# Editing a nanobody against a Streptomyces gas vesicle protein

The target is a GvpL/GvpF family gas vesicle protein from Streptomyces.

Target sequence, possibly a single domain: MTEVITYAYAVARDTDGVLEAELSGLPGVADAPVHLVHTRHCDDEVAAASPVPAQDFQEAALRTHLEDLDWLESVARAHHRVIEALAARTTVLPLRLATVVAA

Starting nanobody, numbered sequentially rather than by an antibody scheme: QVQLVESGGGLVQAGGSLRLSCTASGRTRGIIEVAWFRQAPGKERDRVSAIAIYGDYTWYHDSVKGRFTISRDNAKNTVYLQMNSLKPEDTAVYYCAAQLVIPTGGPGDYDYWGQGTQVTVSS

Backbone model:
Amino acid sequence: MTEVITYAYAVARDTDGVLEAELSGLPGVADAPVHLVHTRHCDDEVAAASPVPAQDFQEAALRTHLEDLDWLESVARAHHRVIEALAARTTVLPLRLATVVAA
Amino acid sequence: QVQLVESGGGLVQAGGSLRLSCTASGRTRGIIEVAWFRQAPGKERDRVSAIAIYGDYTWYHDSVKGRFTISRDNAKNTVYLQMNSLKPEDTAVYYCAAQLVIPTGGPGDYDYWGQGTQVTVSS
């Protein structure tokens, strides 16, 4: 059974509720869809995230991927594409490349 | 382990230019971002600019946009900060810092730091 974990791109502010529409159709890491998760910090604070396979993004897999420069380039470009899309609309706190949250 | 060494600081007149270098050595493969910070006497350390090691992403603090340019040469494990149109308020110790894709587990967002290089801009 393939387990998914959450890949987190950034924390951002979504005061007018339109940020999800701005991310519609934007491919994330591993071509995964990008969605918003409300944080516990305040009502208009969201995290942009994608579901990704645990077998590819858990720490042991990341250590193996350090040898794969094409993979690193692909993940970095997708990661920053999402951050730049958010930053065009709002204040963004970017997260470290390959920040994941276990389920 | 990663060691970061800054160079290129010095004394310059207002309106002048300096180019800072940050050279990384050791196990550099895992570095995914390098940032420049600065700290003036009695002030907190502020992030000035950052560059991704993979891809094309750069970031600048508003106070330096249009005047500072960050760049990298991955073959030399070196990141540069070209500082133009320098002002006395740019006077600070400048540090480079590196993020690893797999954090070292210590406090803070950056895993390794250089010793700093002094930049002094006279009026």

All the structures and outcomes here are computed rather than measured, with each predicted complex scored at its binding interface.

## Mutant 1

The nanobody edits are arginine 29 to valine in CDR1, with tyrosine 54 to asparagine and tyrosine 57 to valine in CDR2. Predicted binding is greatly reduced, so the starting sequence remains the working design.

Originally, Arg29 forms a salt bridge with target Glu67, Tyr54 rests against target Leu69 and Leu72, and Tyr57 lies on target His80 and Glu84. The mutant cannot be placed reliably on the target. Its shorter side chains probably give up too much contact with these helices, though no single edit can be blamed.

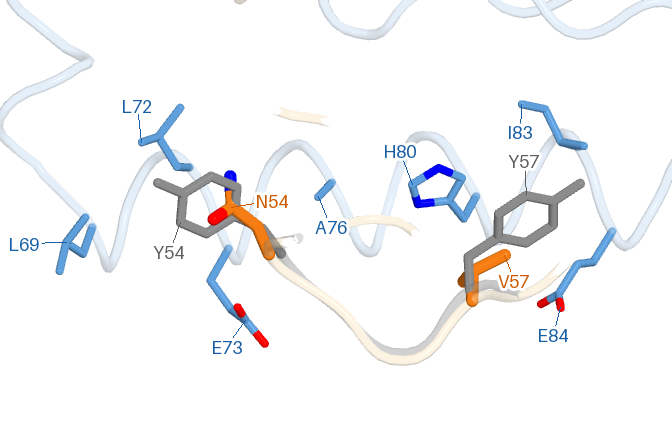
Tyrosine 54 to asparagine and tyrosine 57 to valine, overlaid on the earlier pose, with old side chains gray, new ones orange, and target residues including Leu69, Leu72, His80 and Glu84 blue. Only one of the repeated predictions is pictured each time, with dashes for its possible hydrogen bonds; the description keeps to bonds found in a majority of the models.

## Mutant 2

This mutant combines isoleucine 32 to serine in CDR1 with isoleucine 102 to leucine and threonine 104 to arginine in CDR3. It is superior by the score, and all three edits enter the working design.

Ser32 keeps the contact with target Leu97. Leu102 reaches target Leu62 as well as Arg63, perhaps because leucine's shape fits this helix better. Arg104 replaces a residue with no stable contact and brings a positive charge near target Arg96, which binder Pro103 stops touching. The gain may come despite that repulsion.

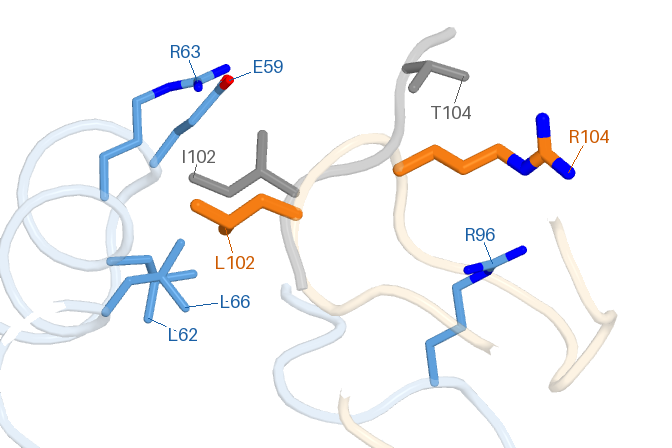
Isoleucine 102 to leucine and threonine 104 to arginine, with target Leu62, Arg63 and Arg96.

## Mutant 3

Glycine 55 to threonine and aspartate 56 to serine in CDR2 accompany leucine 100 to threonine in CDR3. Predicted affinity is lower, and the edits are dropped.

Gly55's backbone hydrogen bond to target Glu73 gives way to Thr55 packing against target Ala76, Arg77 and His80, with a hydrogen bond to the histidine. Ser56 loses the salt bridge to target Arg77, while Thr100 keeps the backbone bond to target Arg96. These mixed changes leave the cause unclear.

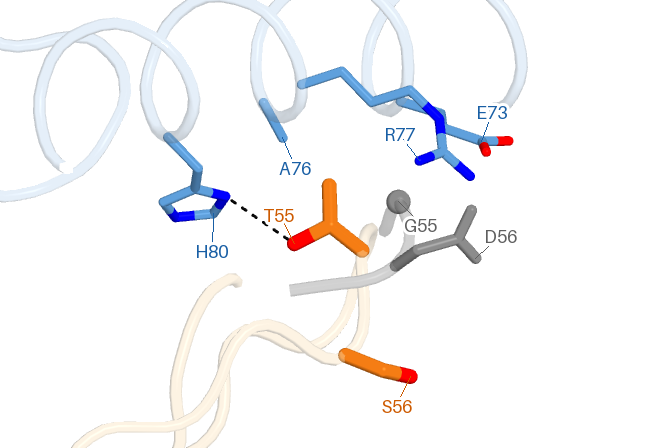
Glycine 55 to threonine and aspartate 56 to serine, beside target Glu73, Ala76, Arg77 and His80.

## Mutant 4

CDR3 takes leucine 102 to phenylalanine, glycine 106 to serine and aspartate 111 to glutamate. The result is inferior by the score and is set aside.

Phe102 adds target Leu66 and Ala98 to leucine's contacts, and Glu111 preserves the salt bridge with target Arg96. Gly106 bonds through its backbone to target Arg96 and Thr99, whereas Ser106 bonds only to Arg96. The extra packing may not make up for a disturbed loop.

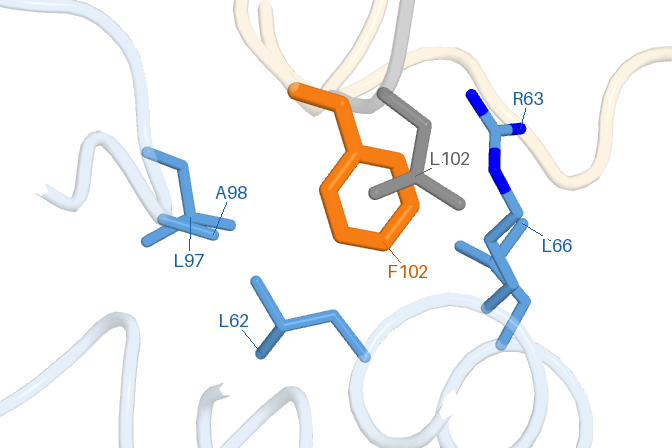
Leucine 102 to phenylalanine among target Leu62, Arg63, Leu66 and Ala98.

## Mutant 5

With tyrosine 57 to methionine, arginine 104 to histidine and glycine 106 to methionine, predicted affinity is much lower. The working design stands.

His104 removes the like-charge pairing and bonds to the backbone of target Ala98, which looks helpful. However, Met57 touches target His80 without reaching Glu84, and Met106 only grazes target Arg96, losing glycine's backbone bonds. Those losses plausibly dominate.

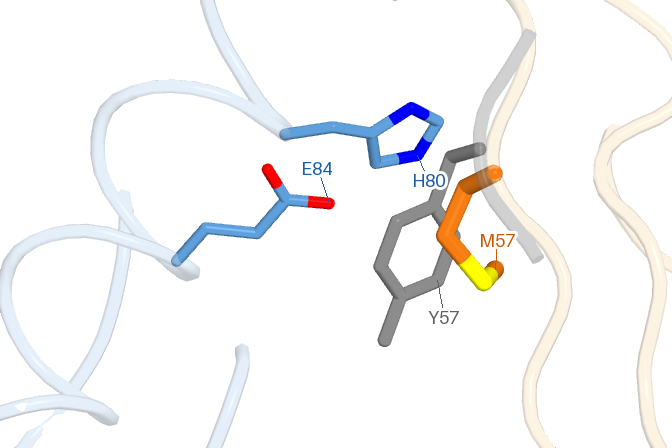
Tyrosine 57 to methionine, next to target His80 and Glu84.

## Mutant 6

Here the edits are serine 32 to alanine, arginine 104 to lysine and glycine 106 to glutamine. Predicted binding is reduced, and none is kept.

Ala32 still meets target Leu97. Lys104 avoids crowding target Arg96 but finds no lasting partner. Gln106 retains a backbone bond to Arg96 and loses the one to target Thr99, as Ser106 does, which may again reflect a shifted loop.

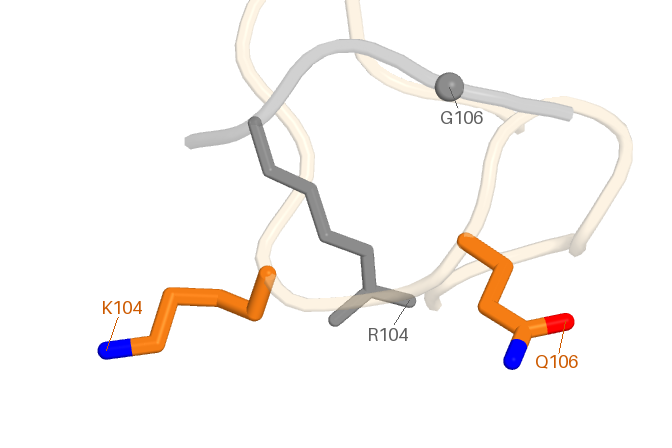
Glycine 106 to glutamine and arginine 104 to lysine, with the old binder overlaid on the new pose and no target residue near enough to draw.

## Mutant 7

Isoleucine 53 to histidine in CDR2 joins leucine 100 to arginine and arginine 104 to tryptophan. By the score this mutant is inferior, so it is discarded.

Neither residue at 53 engages the target steadily, and Arg100 keeps the backbone bond to target Arg96. Trp104 settles on the target's terminal Val100, Val101 and Ala102, while binder Leu102 leaves target Leu62 and Arg63 for Arg96. The large indole may gain its patch by pulling a neighbor out of place.

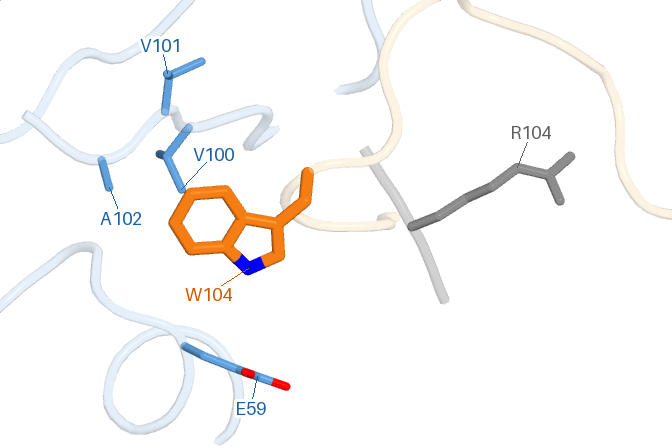
Arginine 104 to tryptophan near target Val100, Val101 and Ala102, with the old binder overlaid on the new pose.

## Mutant 8

CDR3 takes leucine 100 to alanine, glycine 108 to phenylalanine and aspartate 109 to glutamate. Predicted binding is improved, making this the working design.

Gly108 offers a backbone bond to target Pro94, whereas Phe108 covers target Leu93, Pro94 and Leu95. Burying that hydrophobic stretch is a likely benefit, although the edit is not tested alone. Ala100 and Glu109 keep their backbone bonds to target Arg96. Elsewhere, binder Pro107 and Arg104 gain bonds to the target backbone at Arg96 and Ala98 respectively, and Gly55 loses its bond to target Glu73.

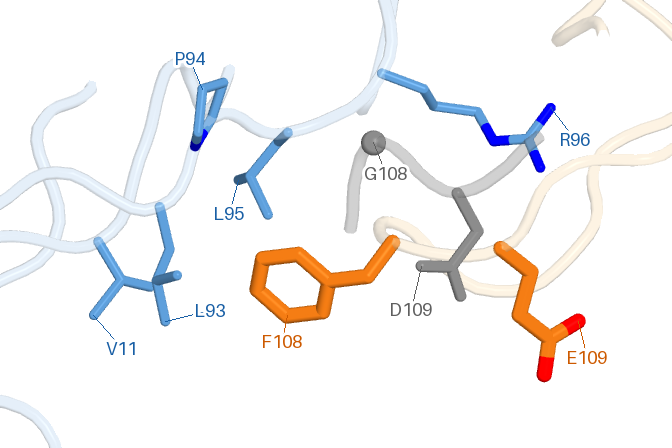
Glycine 108 to phenylalanine and aspartate 109 to glutamate, with target Leu93, Pro94, Leu95 and Arg96.

## Mutant 9

Serine 32 to methionine, glycine 55 to valine and leucine 102 to isoleucine together leave predicted affinity far lower. They are not adopted.

Each adds packing: Met32 with target Leu72, Val55 with target Ala76 and Arg77, and Ile102 with target Leu66. Meanwhile, binder Asp56 loses its salt bridge, and Arg104 and Gly106 lose hydrogen bonds. Added bulk may displace the loops, and position 55 may have little room for a branched side chain.

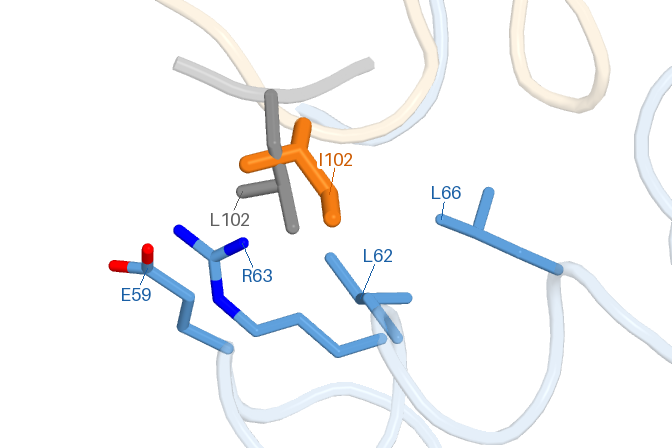
Leucine 102 to isoleucine beside target Glu59, Leu62, Arg63 and Leu66.

## Mutant 10

The only edit is glutamate 109 to glycine. Predicted binding is reduced, so glutamate stays.

The backbone bond from 109 to target Arg96 survives. Nearby, however, binder Arg104 and Gly106 lose hydrogen bonds, and Pro107 comes off target Leu95. Glycine's flexibility may loosen CDR3, suggesting that a side chain can matter even where the backbone makes the contact.

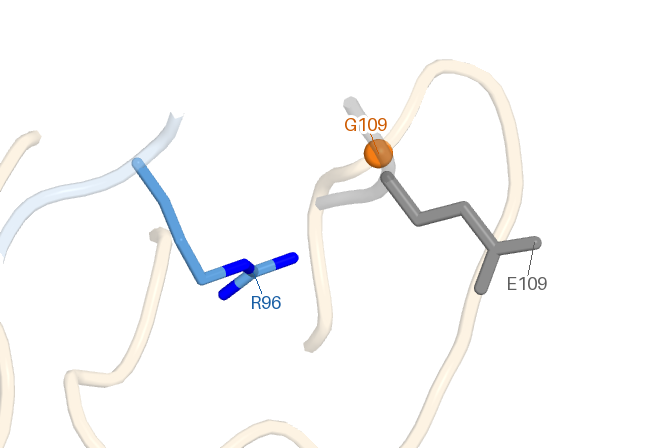
Glutamate 109 to glycine, with target Arg96.

## Mutant 11

This mutant carries tyrosine 54 to leucine, tyrosine 57 to leucine and leucine 102 to isoleucine. It is far inferior by the score and goes no further.

In the working design, Tyr54 contacts target Leu72, Tyr57 spans target His80, Ile83 and Glu84, and Leu102 meets target Glu59, Leu62 and Arg63. No trustworthy pose emerges for the mutant. Mutant 1 also replaces both tyrosines and has the same problem, so their broad rings may help seat CDR2, though other edits confound both cases.

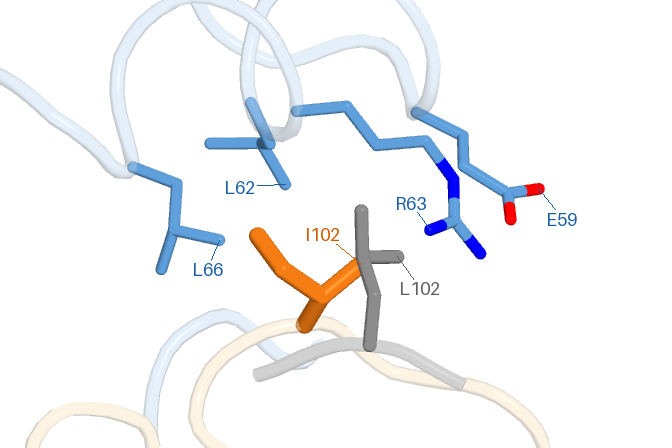
Leucine 102 to isoleucine, shown with target Glu59, Leu62, Arg63 and Leu66.

## Mutant 12

Changing glycine 105 to tyrosine in CDR3 leaves predicted binding essentially unchanged. The working design keeps glycine.

Either residue only brushes target Arg96, so the ring appears to find nothing to bury against. Elsewhere, binder Pro103 picks up target Arg96 and Phe108 picks up target Val11, while Arg104 loses its bond to target Ala98.

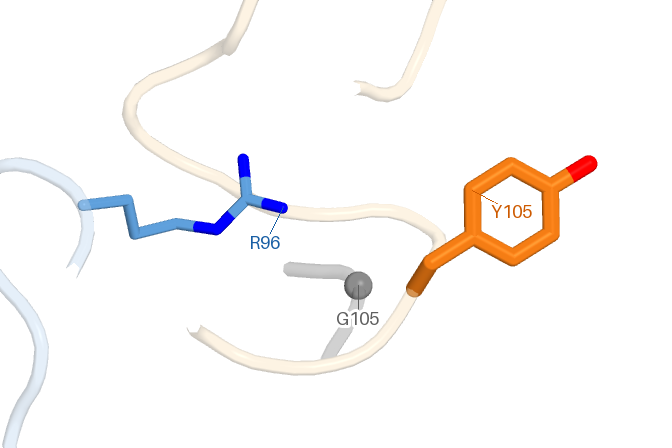
Glycine 105 to tyrosine near target Arg96.

## Mutant 13

The edits are glycine 30 to aspartate in CDR1, tyrosine 57 to arginine and glycine 106 to aspartate. Predicted affinity is much lower, and all are dropped.

Position 30 remains marginal to target Leu66, and Asp106 keeps the backbone bond to target Arg96. Arg57 touches target His80 and forms a salt bridge with Glu84, but no longer reaches Ile83. An exposed charge pair may be a poor substitute for aromatic packing, although the contacts hardly explain so large a loss.

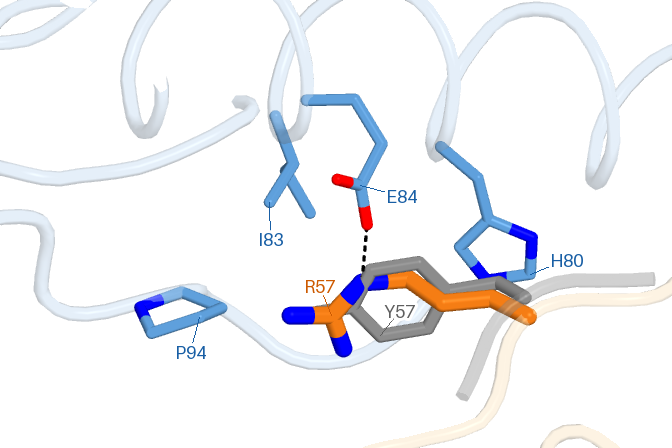
Tyrosine 57 to arginine, with target His80, Ile83 and Glu84.

## Mutant 14

The only edit is glycine 106 to valine. Predicted affinity is higher, and Val106 joins the working design.

Its own contact remains a backbone bond to target Arg96. Elsewhere, binder Val101 gains target Leu97, Pro107 gains target Thr99, and Gly55 recovers its bond to target Glu73, while Phe108 leaves target Pro94. Valine branches close to the backbone and may restrict the loop to a useful shape. Serine, methionine, glutamine and aspartate lack that branching, though each is tested here only alongside other edits.

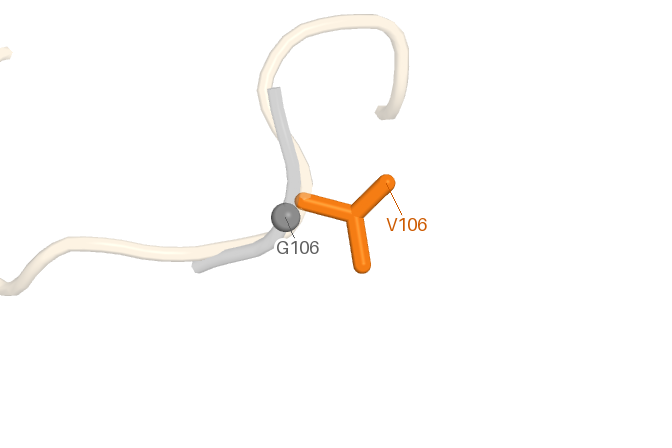
Glycine 106 to valine, with no target residue close enough to show.

## Mutant 15

Tyrosine 54 to histidine comes with glycine 105 to aspartate and proline 107 to tyrosine. The combination is inferior by the score and is not kept.

His54 still contacts target Leu72, and Asp105 has no stable partner. Tyr107 preserves the backbone bond to target Arg96 and the contact with Thr99, but loses Leu95. Binder Gly55 and Leu102 also let go of target Glu73 and Leu62 respectively, so several small losses may add up.

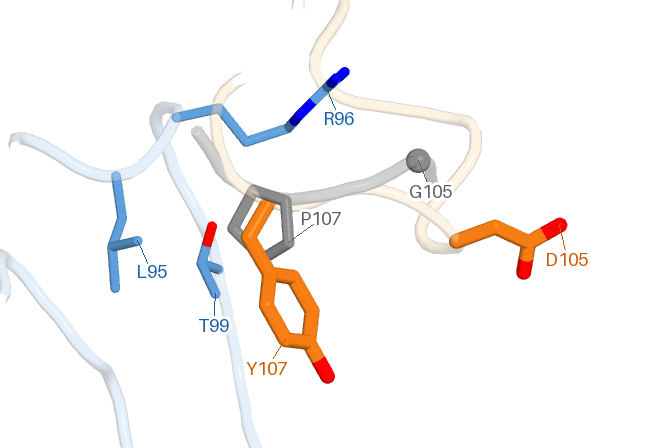
Proline 107 to tyrosine and glycine 105 to aspartate, beside target Leu95, Arg96 and Thr99.

## Mutant 16

With aspartate 56 to tyrosine, leucine 102 to methionine and glutamate 109 to tyrosine, predicted binding is sharply reduced. The working design stays as it is.

Tyr56 trades the salt bridge with target Arg77 for packing and a hydrogen bond, and Tyr109 keeps the backbone bond to target Arg96. Met102 abandons target Glu59, Leu62 and Arg63 for Arg96, while binder Val101 and Pro107 lose some packing. As in mutant 7, losing hold of that helix is a plausible cost.

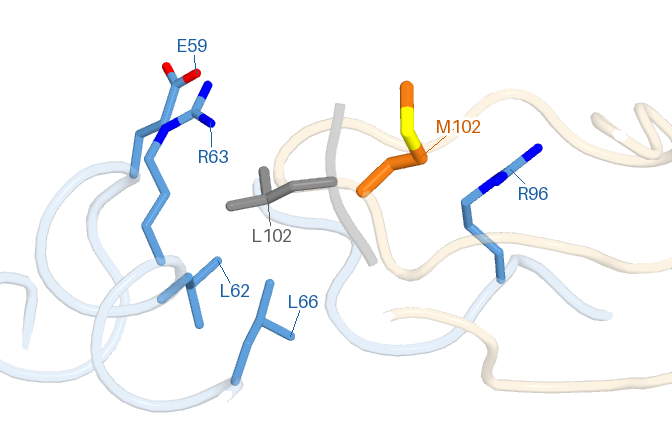
Leucine 102 to methionine, with target Glu59, Leu62, Arg63 and Arg96.

## Mutant 17

On its own, aspartate 56 to threonine is about equal by the score. Aspartate is retained.

The salt bridge to target Arg77 dwindles to a glancing contact. It apparently contributes little, perhaps because pairing the charges barely repays the cost of removing their water. Its loss alone is therefore unlikely to explain mutants 3, 9 or 16.

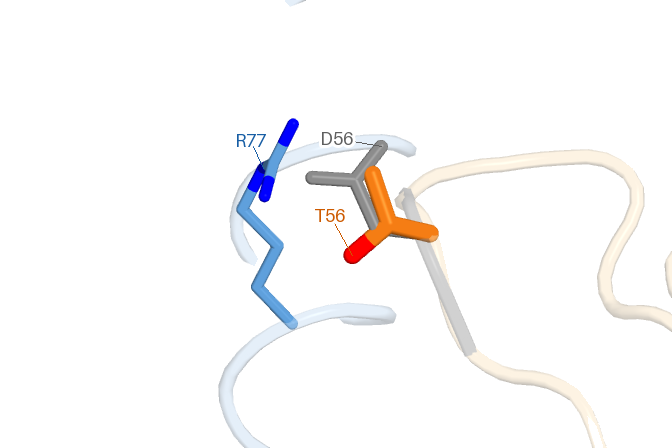
Aspartate 56 to threonine next to target Arg77.

## Mutant 18

Changing proline 107 to arginine makes predicted affinity far lower, so proline stays.

Arg107 still touches target Leu95 but loses both the Thr99 contact and the backbone-to-backbone bond with Arg96. Tyr107 keeps that bond in mutant 15, so it does not strictly require proline. The damage may come from combining a less rigid backbone with a positive charge near target Arg96.

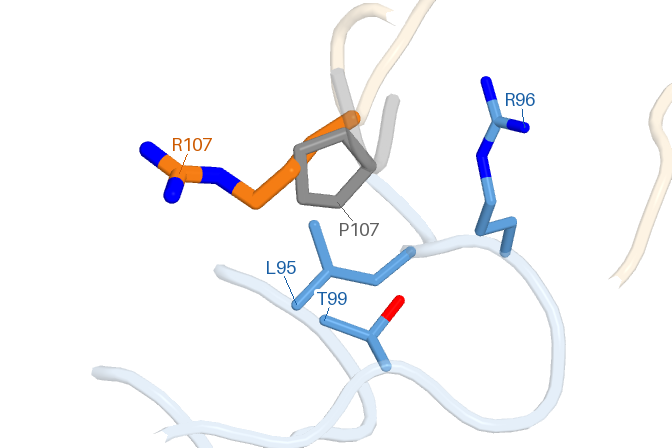
Proline 107 to arginine among target Leu95, Arg96 and Thr99.

## Mutant 19

The edits are arginine 29 to tyrosine, proline 107 to aspartate and phenylalanine 108 to tyrosine. Predicted binding is greatly reduced, and none is carried forward.

Tyr29 touches target Glu67 but cannot form the salt bridge. Asp107 loses proline's contacts and scarcely reaches target Arg96, despite their opposite charges. Tyr108 no longer holds target Leu93 and Leu95. More polar residues at 107 and 108 probably suit this hydrophobic patch poorly.

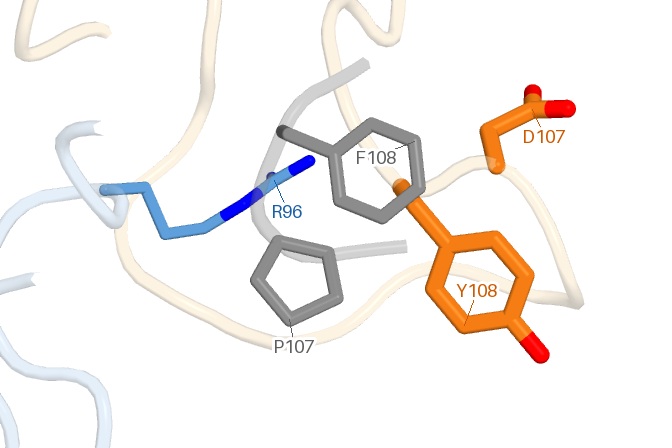
Proline 107 to aspartate and phenylalanine 108 to tyrosine near target Arg96, with the old binder overlaid on the new pose.

## The resulting design

The best design overall is mutant 14: QVQLVESGGGLVQAGGSLRLSCTASGRTRGISEVAWFRQAPGKERDRVSAIAIYGDYTWYHDSVKGRFTISRDNAKNTVYLQMNSLKPEDTAVYYCAAQAVLPRGVPFEYDYWGQGTQVTVSS

It carries Ser32, Leu102 and Arg104 from mutant 2, then Ala100, Phe108 and Glu109 from mutant 8, and finally Val106. It is far superior to the start by the score, and its interface is predicted with confidence.

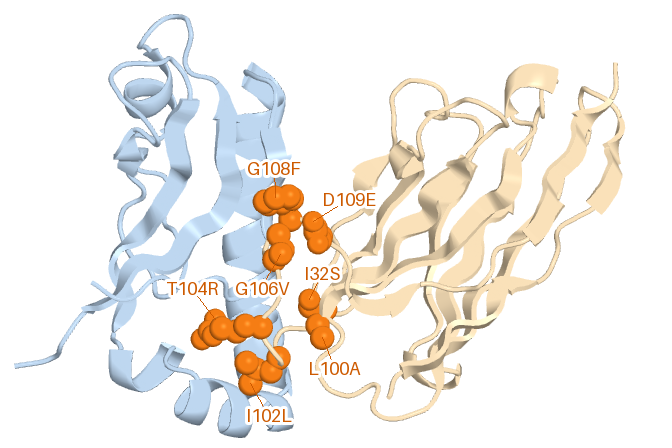
The whole final complex, with the target pale blue, the binder pale orange and side chains that differ from the start as orange spheres.

## What this target wants from a binder

The predictions favor a CDR3 organized around target Arg96, with backbone hydrogen bonds from binder positions 100, 106, 107 and 109, packing from Gln99 and a salt bridge from Asp111. Single edits give the firmest evidence: valine over glycine at 106, proline over arginine at 107, and glutamate over glycine at 109.

Around that center, they favor hydrophobic side chains: Phe108 on target Leu93 and Leu95, binder Val101 on target Leu66 and Leu97, and Leu102 against target Glu59, Leu62 and Arg63. Grouped edits also support keeping Tyr54 on target Leu72, Tyr57 on target His80 and Glu84, a small Gly55, and Arg29 paired with target Glu67. Binder positions 56 and 105 look more tolerant.

The modelled results argue against loosening CDR3, putting a charge at 107, replacing both of those tyrosines, or adding bulk that wins local contacts while displacing neighboring ones.